Client: A phenylalanine is the only aromatic residue in my site on holo-[acyl-carrier-protein] synthase from Bacilli, and I want to understand how a nanobody fits against it and the surrounding surface.

The target sequence is: MIAGLGIDVTDIARIRSAVAHNHHFIDRVLTKQEIEQLEPMSDKRRIEYVAGRFSAKESYSKAYGSGLGSAVRFQDLTIVDNAQGKPVVVSHPFDGNAFVSISHTNDIVMTEVILEQKNRG

The starting nanobody is: EVQLVESGGGLVQPGGSLTLSCAASGFTGSIDYMAWYRQAPGKKRELVAFIFSNGSTSYMDSVKGRFTISRDNAKNSVYLQMNSLRAEDTAVYYCAANDSDTYKFSWGQGTLVTVSS

Structure prediction before any mutation:
């Protein structure tokens, strides 16, 4: 049973600016496991990765029904790329499945999260 | 039906070692993501370590250097070697896997690890 749906559109230029002007932005948005994947990426790929994760966590919080805040924080969510480069939600507060899709152009990232009530299987 | 079965939990003294094992069955596609999570009483479940089918691994900071995750792709099994155990490692440990065809996570029932003198 679908328990929630969230979508987000984020300007990549705004993320690029936040990363350039706030040394704590990446550490605030990404968990340690996500930062480990980020480290070997080129500068362009790093910004796309951060923008994608920021947007996906916004989408998750909308699907959860609270927005980002005390109920769902950036650090409560871990989304890593699998061996095939597909994003997988590996840690999150909802008791069920979370599915994520991330698409981008040169300028915009769009993400969708679906939450499914059921076992975590 | 997808099943994950953990084993190897138990009571151990601080500084001791345990090996956790998890066997997965019933998956229709390949298993790309396998991981160990743990949950201590009154705390949220936390990701301890994961391993992808290509051998890529990651660990939470507090277990780096002490725990080693490994997998046997032919047996659809994942292992957690836990060394230099501490009281704070006491928790129920859960195995999890993600089916690459359905993208659904499956969870085991958990195995209790107690580190106590």

Consultant: That residue is the target's F99, numbering each chain sequentially rather than by an antibody scheme. Every structure and binding outcome here is predicted, and none is measured. The nanobody's CDR3 lies against target strand residues K86, V88, V90, F99 and E116. CDR1 and CDR2 meet the target stretch from V80 to A83, while binder residues S58, D61 and K64 face a target helix carrying K32 and E36. Each mutant is compared with the reference, meaning the best design so far.

Client: What does K104→S in CDR3 do?

Consultant: It is predicted to weaken binding greatly. The binder's K104 rests against target F99 and forms a salt bridge with target E116. Serine has neither the reach nor the charge for those roles, which may be why this mutant has no reliable placement on the target. The start remains the reference.

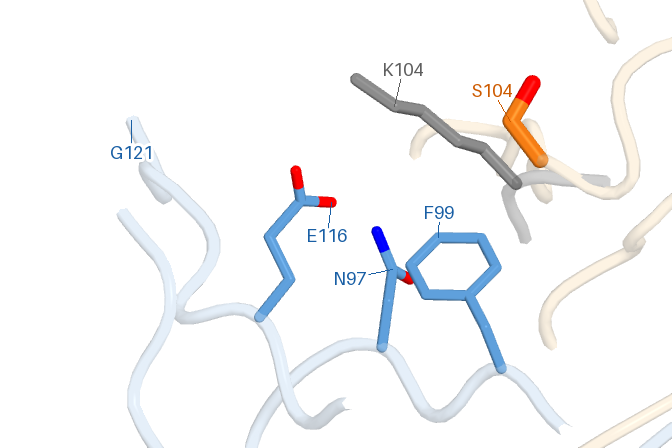
K104→S near target N97, F99 and E116, with the old side chain gray, the new one orange and target residues blue. Throughout, dashed lines are the polar contacts of just the one model drawn; the text counts only contacts that most of the models share.

Client: How about F52→L in CDR2 together with Y103→N in CDR3?

Consultant: That mutant is expected to be a much stronger binder, and becomes the reference. Binder F52 lies along target V80, D81 and N82, whereas leucine touches N82 and A83. At binder position 103, asparagine keeps tyrosine's contacts with target K86 and F99. Elsewhere, binder Y33 gains contact with target V80, and binder F105 loses a backbone hydrogen bond to target N97. Smaller side chains may let the loops settle better, but neither substitution can be credited alone.

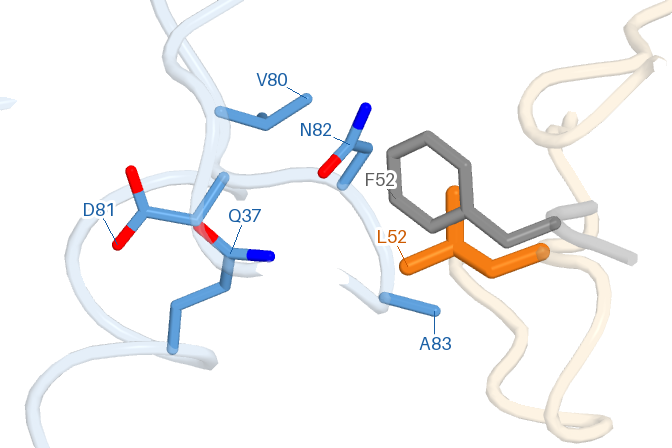
F52→L beside target V80, D81, N82 and A83.

Client: And L52→I?

Consultant: Affinity is expected to fall sharply. Leucine's contacts with target N82 and A83 give way to a complex too uncertain to interpret. Isoleucine is the same size but branches closer to the backbone, so shape probably matters here. L52 stays.

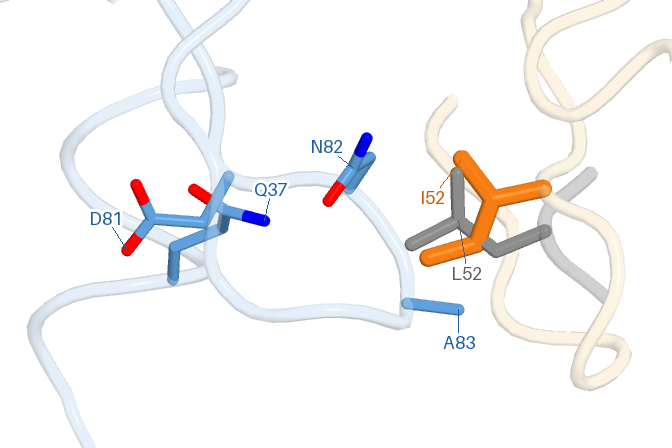
L52→I beside target D81, N82 and A83.

Client: What about L52→M?

Consultant: This is also expected to be a far weaker binder, with no dependable bound arrangement. Methionine is hydrophobic, but longer and more flexible, and it may fail to reproduce leucine's compact fit against target N82 and A83.

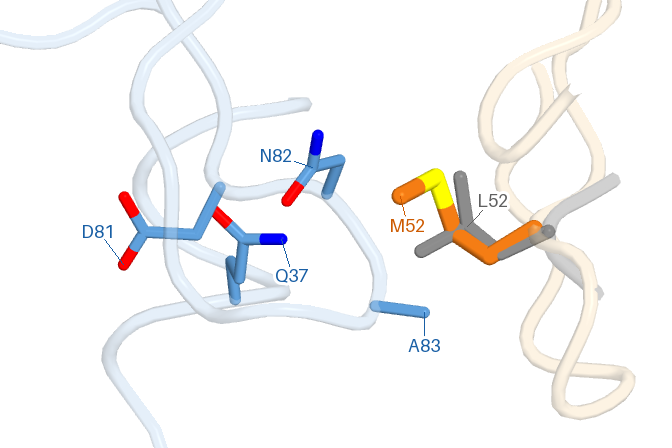
L52→M with target D81, N82 and A83.

Client: In CDR1, what happens with Y33→H?

Consultant: It is predicted to weaken binding severely. In the reference, binder Y33 touches target V80 and V90, a hydrophobic patch on the strands. The smaller, polar histidine ring plausibly suits those valines poorly, although the mutant cannot be placed well enough to tell.

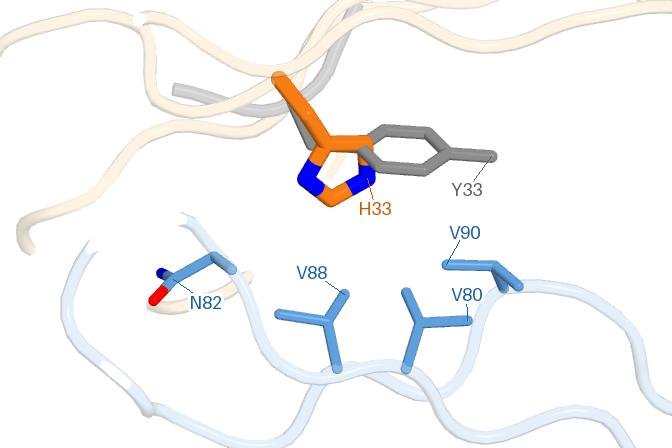
Y33→H, laid onto the earlier design's pose, near target V80, N82, V88 and V90.

Client: And its neighbour, D32→Y?

Consultant: That substitution is expected to reduce affinity greatly. Binder D32 sits against target N82 and A83 and hydrogen-bonds to the backbone of A83. A bulky tyrosine probably cannot put an acceptor in the same spot, and no trustworthy complex emerges. The reference keeps both D32 and Y33.

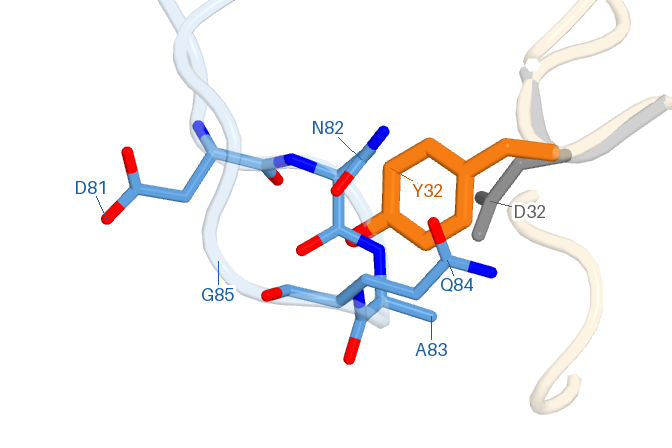
D32→Y, laid onto the earlier design's pose, near target N82, A83 and Q84.

Client: What comes of S100→W in CDR3?

Consultant: It is predicted to strengthen binding, so W100 is carried forward. Serine only grazes target K86. With tryptophan, this position makes a backbone hydrogen bond to K86, and in the new reference it lies against target Q84 and K86. A broad ring can cover the carbon-rich parts of these long polar side chains, which may steady the loop for that bond.

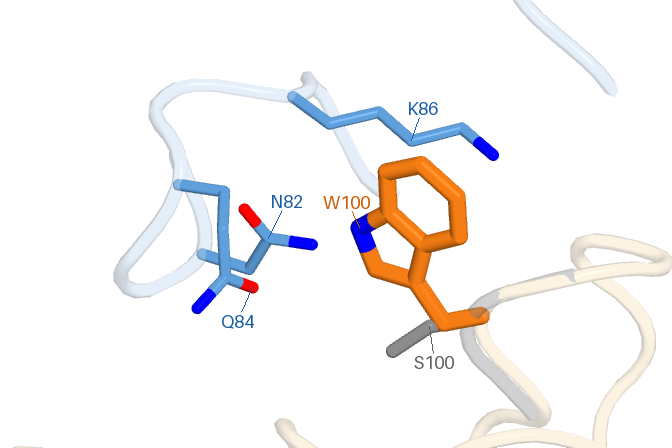
S100→W near target N82, Q84 and K86.

Client: How does D32→E fare?

Consultant: The mutant is expected to be a much weaker binder, and its position on the target is unresolved. Glutamate keeps the charge but adds a methylene group. I infer that aspartate's short reach toward target N82 and the A83 backbone matters, and that charge alone is insufficient.

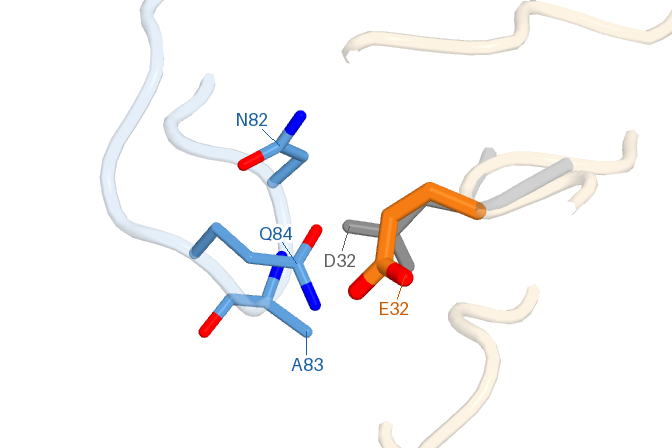
D32→E, laid onto the earlier design's pose, beside target N82, A83 and Q84.

Client: What about Y33→I?

Consultant: This one is expected to enhance affinity, and it joins the reference. Binder position 33 trades contacts with target V80 and V90 for N82 and V88. Binder D32 now hydrogen-bonds to target N82 instead of the A83 backbone, and both it and binder L52 lose touch with A83. A compact hydrophobic side chain seems to suit target V88 while letting its neighbours gather around N82. Given the histidine result, simply being smaller than tyrosine is unlikely to be enough.

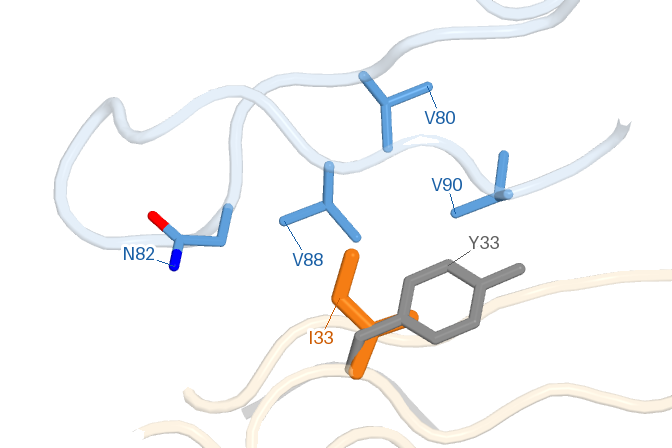
Y33→I among target V80, N82, V88 and V90.

Client: And D32→L on that background?

Consultant: It is predicted to weaken binding drastically, leaving no credible docked structure. Leucine resembles aspartate in outline, but its side chain cannot hydrogen-bond to target N82. Taken with tyrosine and glutamate, this suggests that the position needs both short length and polarity. D32 stays.

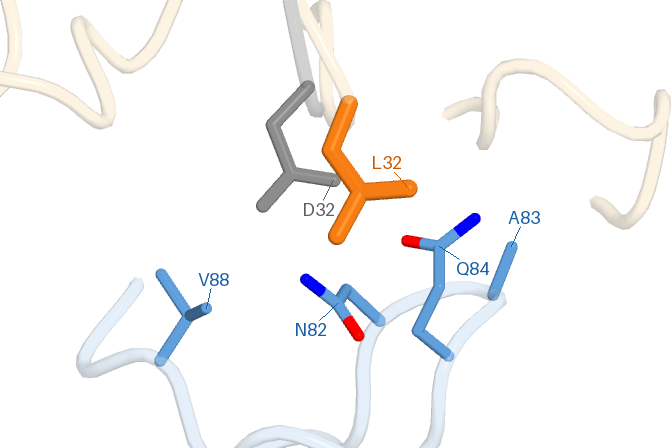
D32→L, laid onto the earlier design's pose, near target N82, A83, Q84 and V88.

Client: Suppose I33→F is paired with N98→Y in CDR3?

Consultant: Together they are expected to reduce affinity substantially. Binder F33 touches target V90, giving up isoleucine's contacts with N82 and V88. Binder Y98 leans on target V88, which asparagine hardly reaches. Binder D32 regains its bond to the target's A83 backbone, while binder F50 loses target Q33. The added rings may push the interface out of register, though their effects cannot be separated. Neither is kept.

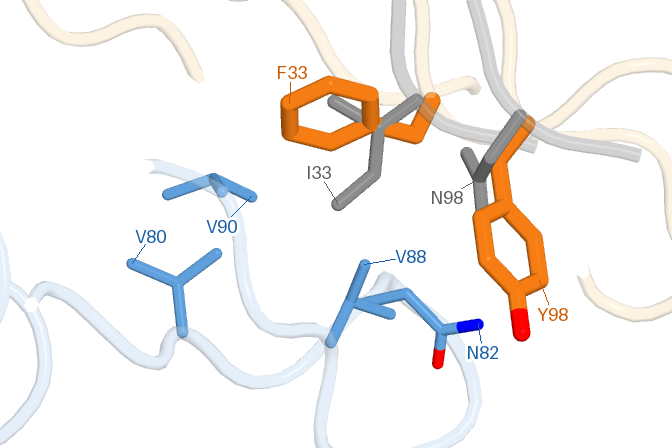
I33→F and N98→Y near target V80, N82, V88 and V90.

Client: What does N98→L do by itself?

Consultant: Predicted binding is essentially unchanged. Leucine turns a marginal contact with target V88 into real packing, a sensible hydrophobic pairing, and the contacts do not explain why it brings no benefit. The reference retains N98.

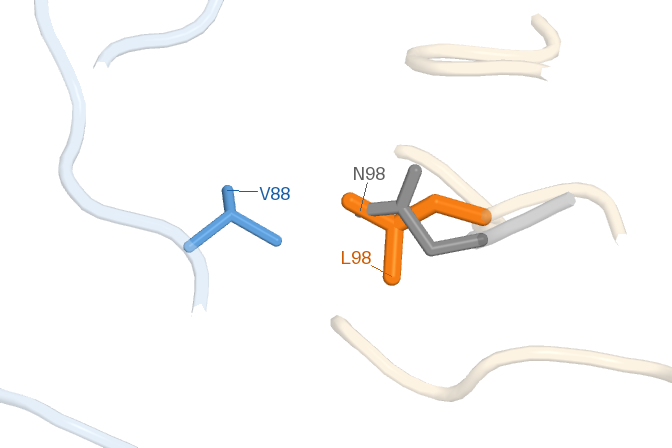
N98→L beside target V88.

Client: How about N103→W with K104→N?

Consultant: That mutant is expected to be a weaker binder. Binder W103 adds target K86 to the existing contact with F99. Binder N104 still touches target F99, but the salt bridge to E116 is gone. Losing that charge pair is a plausible cause, consistent with K104→S, although the tryptophan could contribute. Both are left behind.

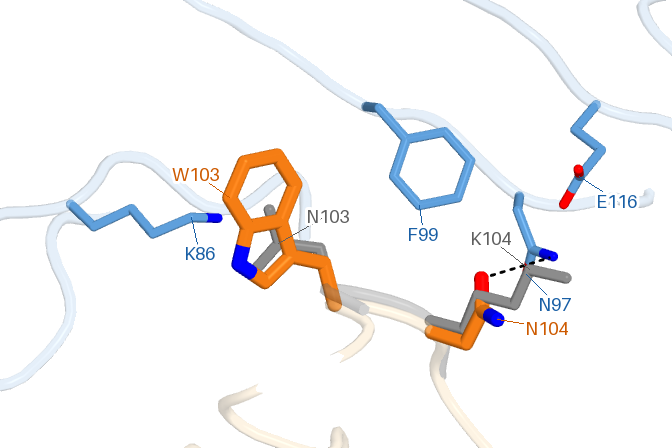
N103→W and K104→N near target K86, N97, F99 and E116.

Client: What if L52→F and W100→S are combined?

Consultant: The pair is predicted to weaken binding markedly. Both restore starting residues: binder F52 again spans target V80, D81 and N82, while binder S100 only brushes target K86, without the backbone bond or the Q84 contact. Binder I33 also loses target N82, and binder N54 loses target A83. The earlier single substitution at 100 suggests that serine accounts for some of the loss, and phenylalanine may displace its neighbours despite its own broader contact.

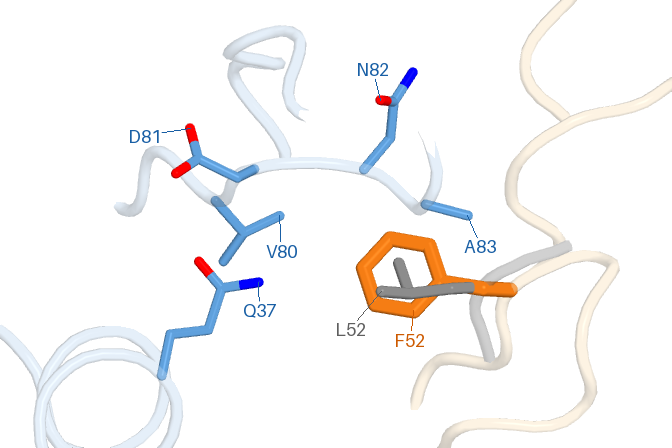
L52→F beside target V80, D81, N82 and A83.

Client: And L52→W?

Consultant: A far weaker binder is expected, with no convincing fit to the target. Leucine rests against target N82, where an indole ring is probably too large. Since isoleucine and methionine also fare poorly, the preference appears to be for leucine's particular shape, and L52 remains.

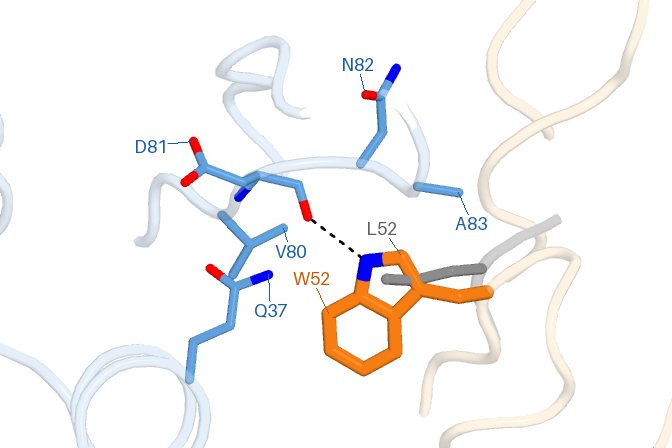
L52→W near target Q37, V80, D81, N82 and A83.

Client: What about Y59→I in CDR2 along with W100→F?

Consultant: Affinity is expected to stay about level, so the reference holds. Binder Y59 only skims target Q33 and E36, and isoleucine just skims E36. Binder F100 keeps the contact with target Q84 and the backbone bond to K86, though it no longer packs against K86. Binder D61 also comes near the like-charged target E36. A smaller aromatic ring seems acceptable at 100, unless the substitutions offset each other.

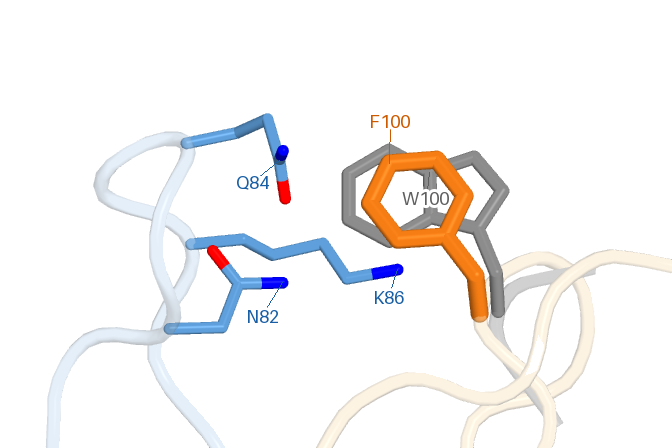
W100→F near target N82, Q84 and K86.

Client: What happens with S58→K in CDR2?

Consultant: It is expected to reduce affinity considerably. Binder S58 hydrogen-bonds to E36 on the target helix. Lysine lies against target E36 and Q37, but loses that bond and forms no salt bridge, while binder D61 ends up close to E36, where the negative charges may repel. An opposite charge apparently helps little when the side chain is too long to pair with its partner. S58 stays.

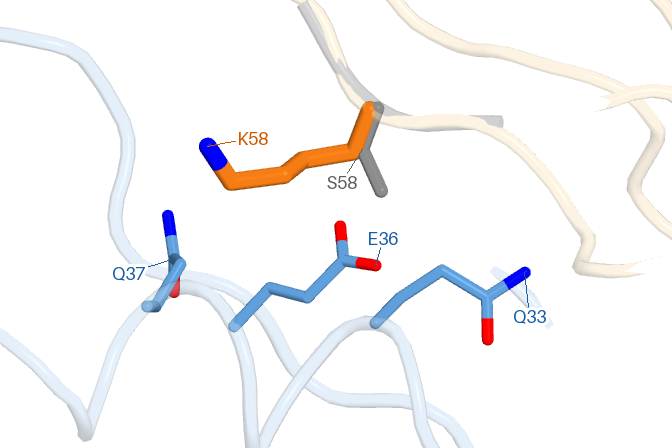
S58→K beside target Q33, E36 and Q37.

Client: Which design ranks highest overall?

Consultant: The one carrying Y33→I, F52→L, S100→W and Y103→N. It is expected to be a much stronger binder than the start, and its interface is modelled with confidence.

Its sequence is: EVQLVESGGGLVQPGGSLTLSCAASGFTGSIDIMAWYRQAPGKKRELVAFILSNGSTSYMDSVKGRFTISRDNAKNSVYLQMNSLRAEDTAVYYCAANDWDTNKFSWGQGTLVTVSS

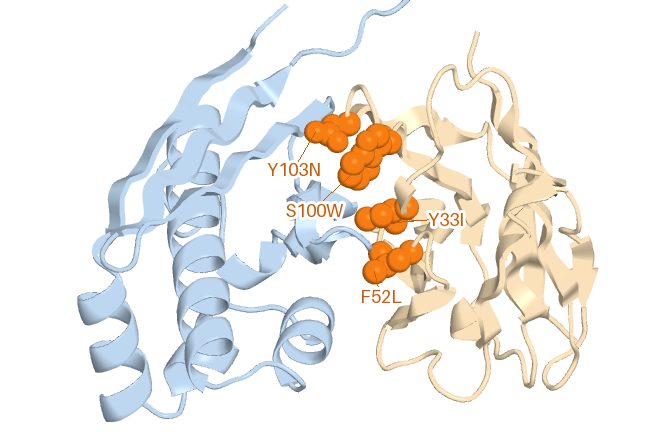
The whole final complex, with the target pale blue, the binder pale orange and the side chains that differ from the start as orange spheres.

Client: So what does this target want from a binder?

Consultant: The predictions favor a close fit around target N82, made by a short hydrogen-bonding aspartate at binder position 32, a compact isoleucine at 33 and leucine at 52. In CDR3 they favor an aromatic residue at 100 beside target Q84 and K86, and lysine at 104 to lie on target F99 and pair with E116. Asparagine suffices at binder position 103, though its effect is never isolated.

At the target helix, a small serine at binder position 58 supplies the hydrogen bond to E36. The binder's K64 salt bridge to that glutamate, its Y37 bond to the target's V90 backbone, and its packing through F50 and F105 also feature in the modelled interface, but no mutant tests them.

The changes to avoid are lengthening binder D32 or making it hydrophobic, putting rings at 33, reshaping L52, placing lysine at 58 and removing the charge at 104. Extra contact alone, as at binder position 98, brings no predicted gain.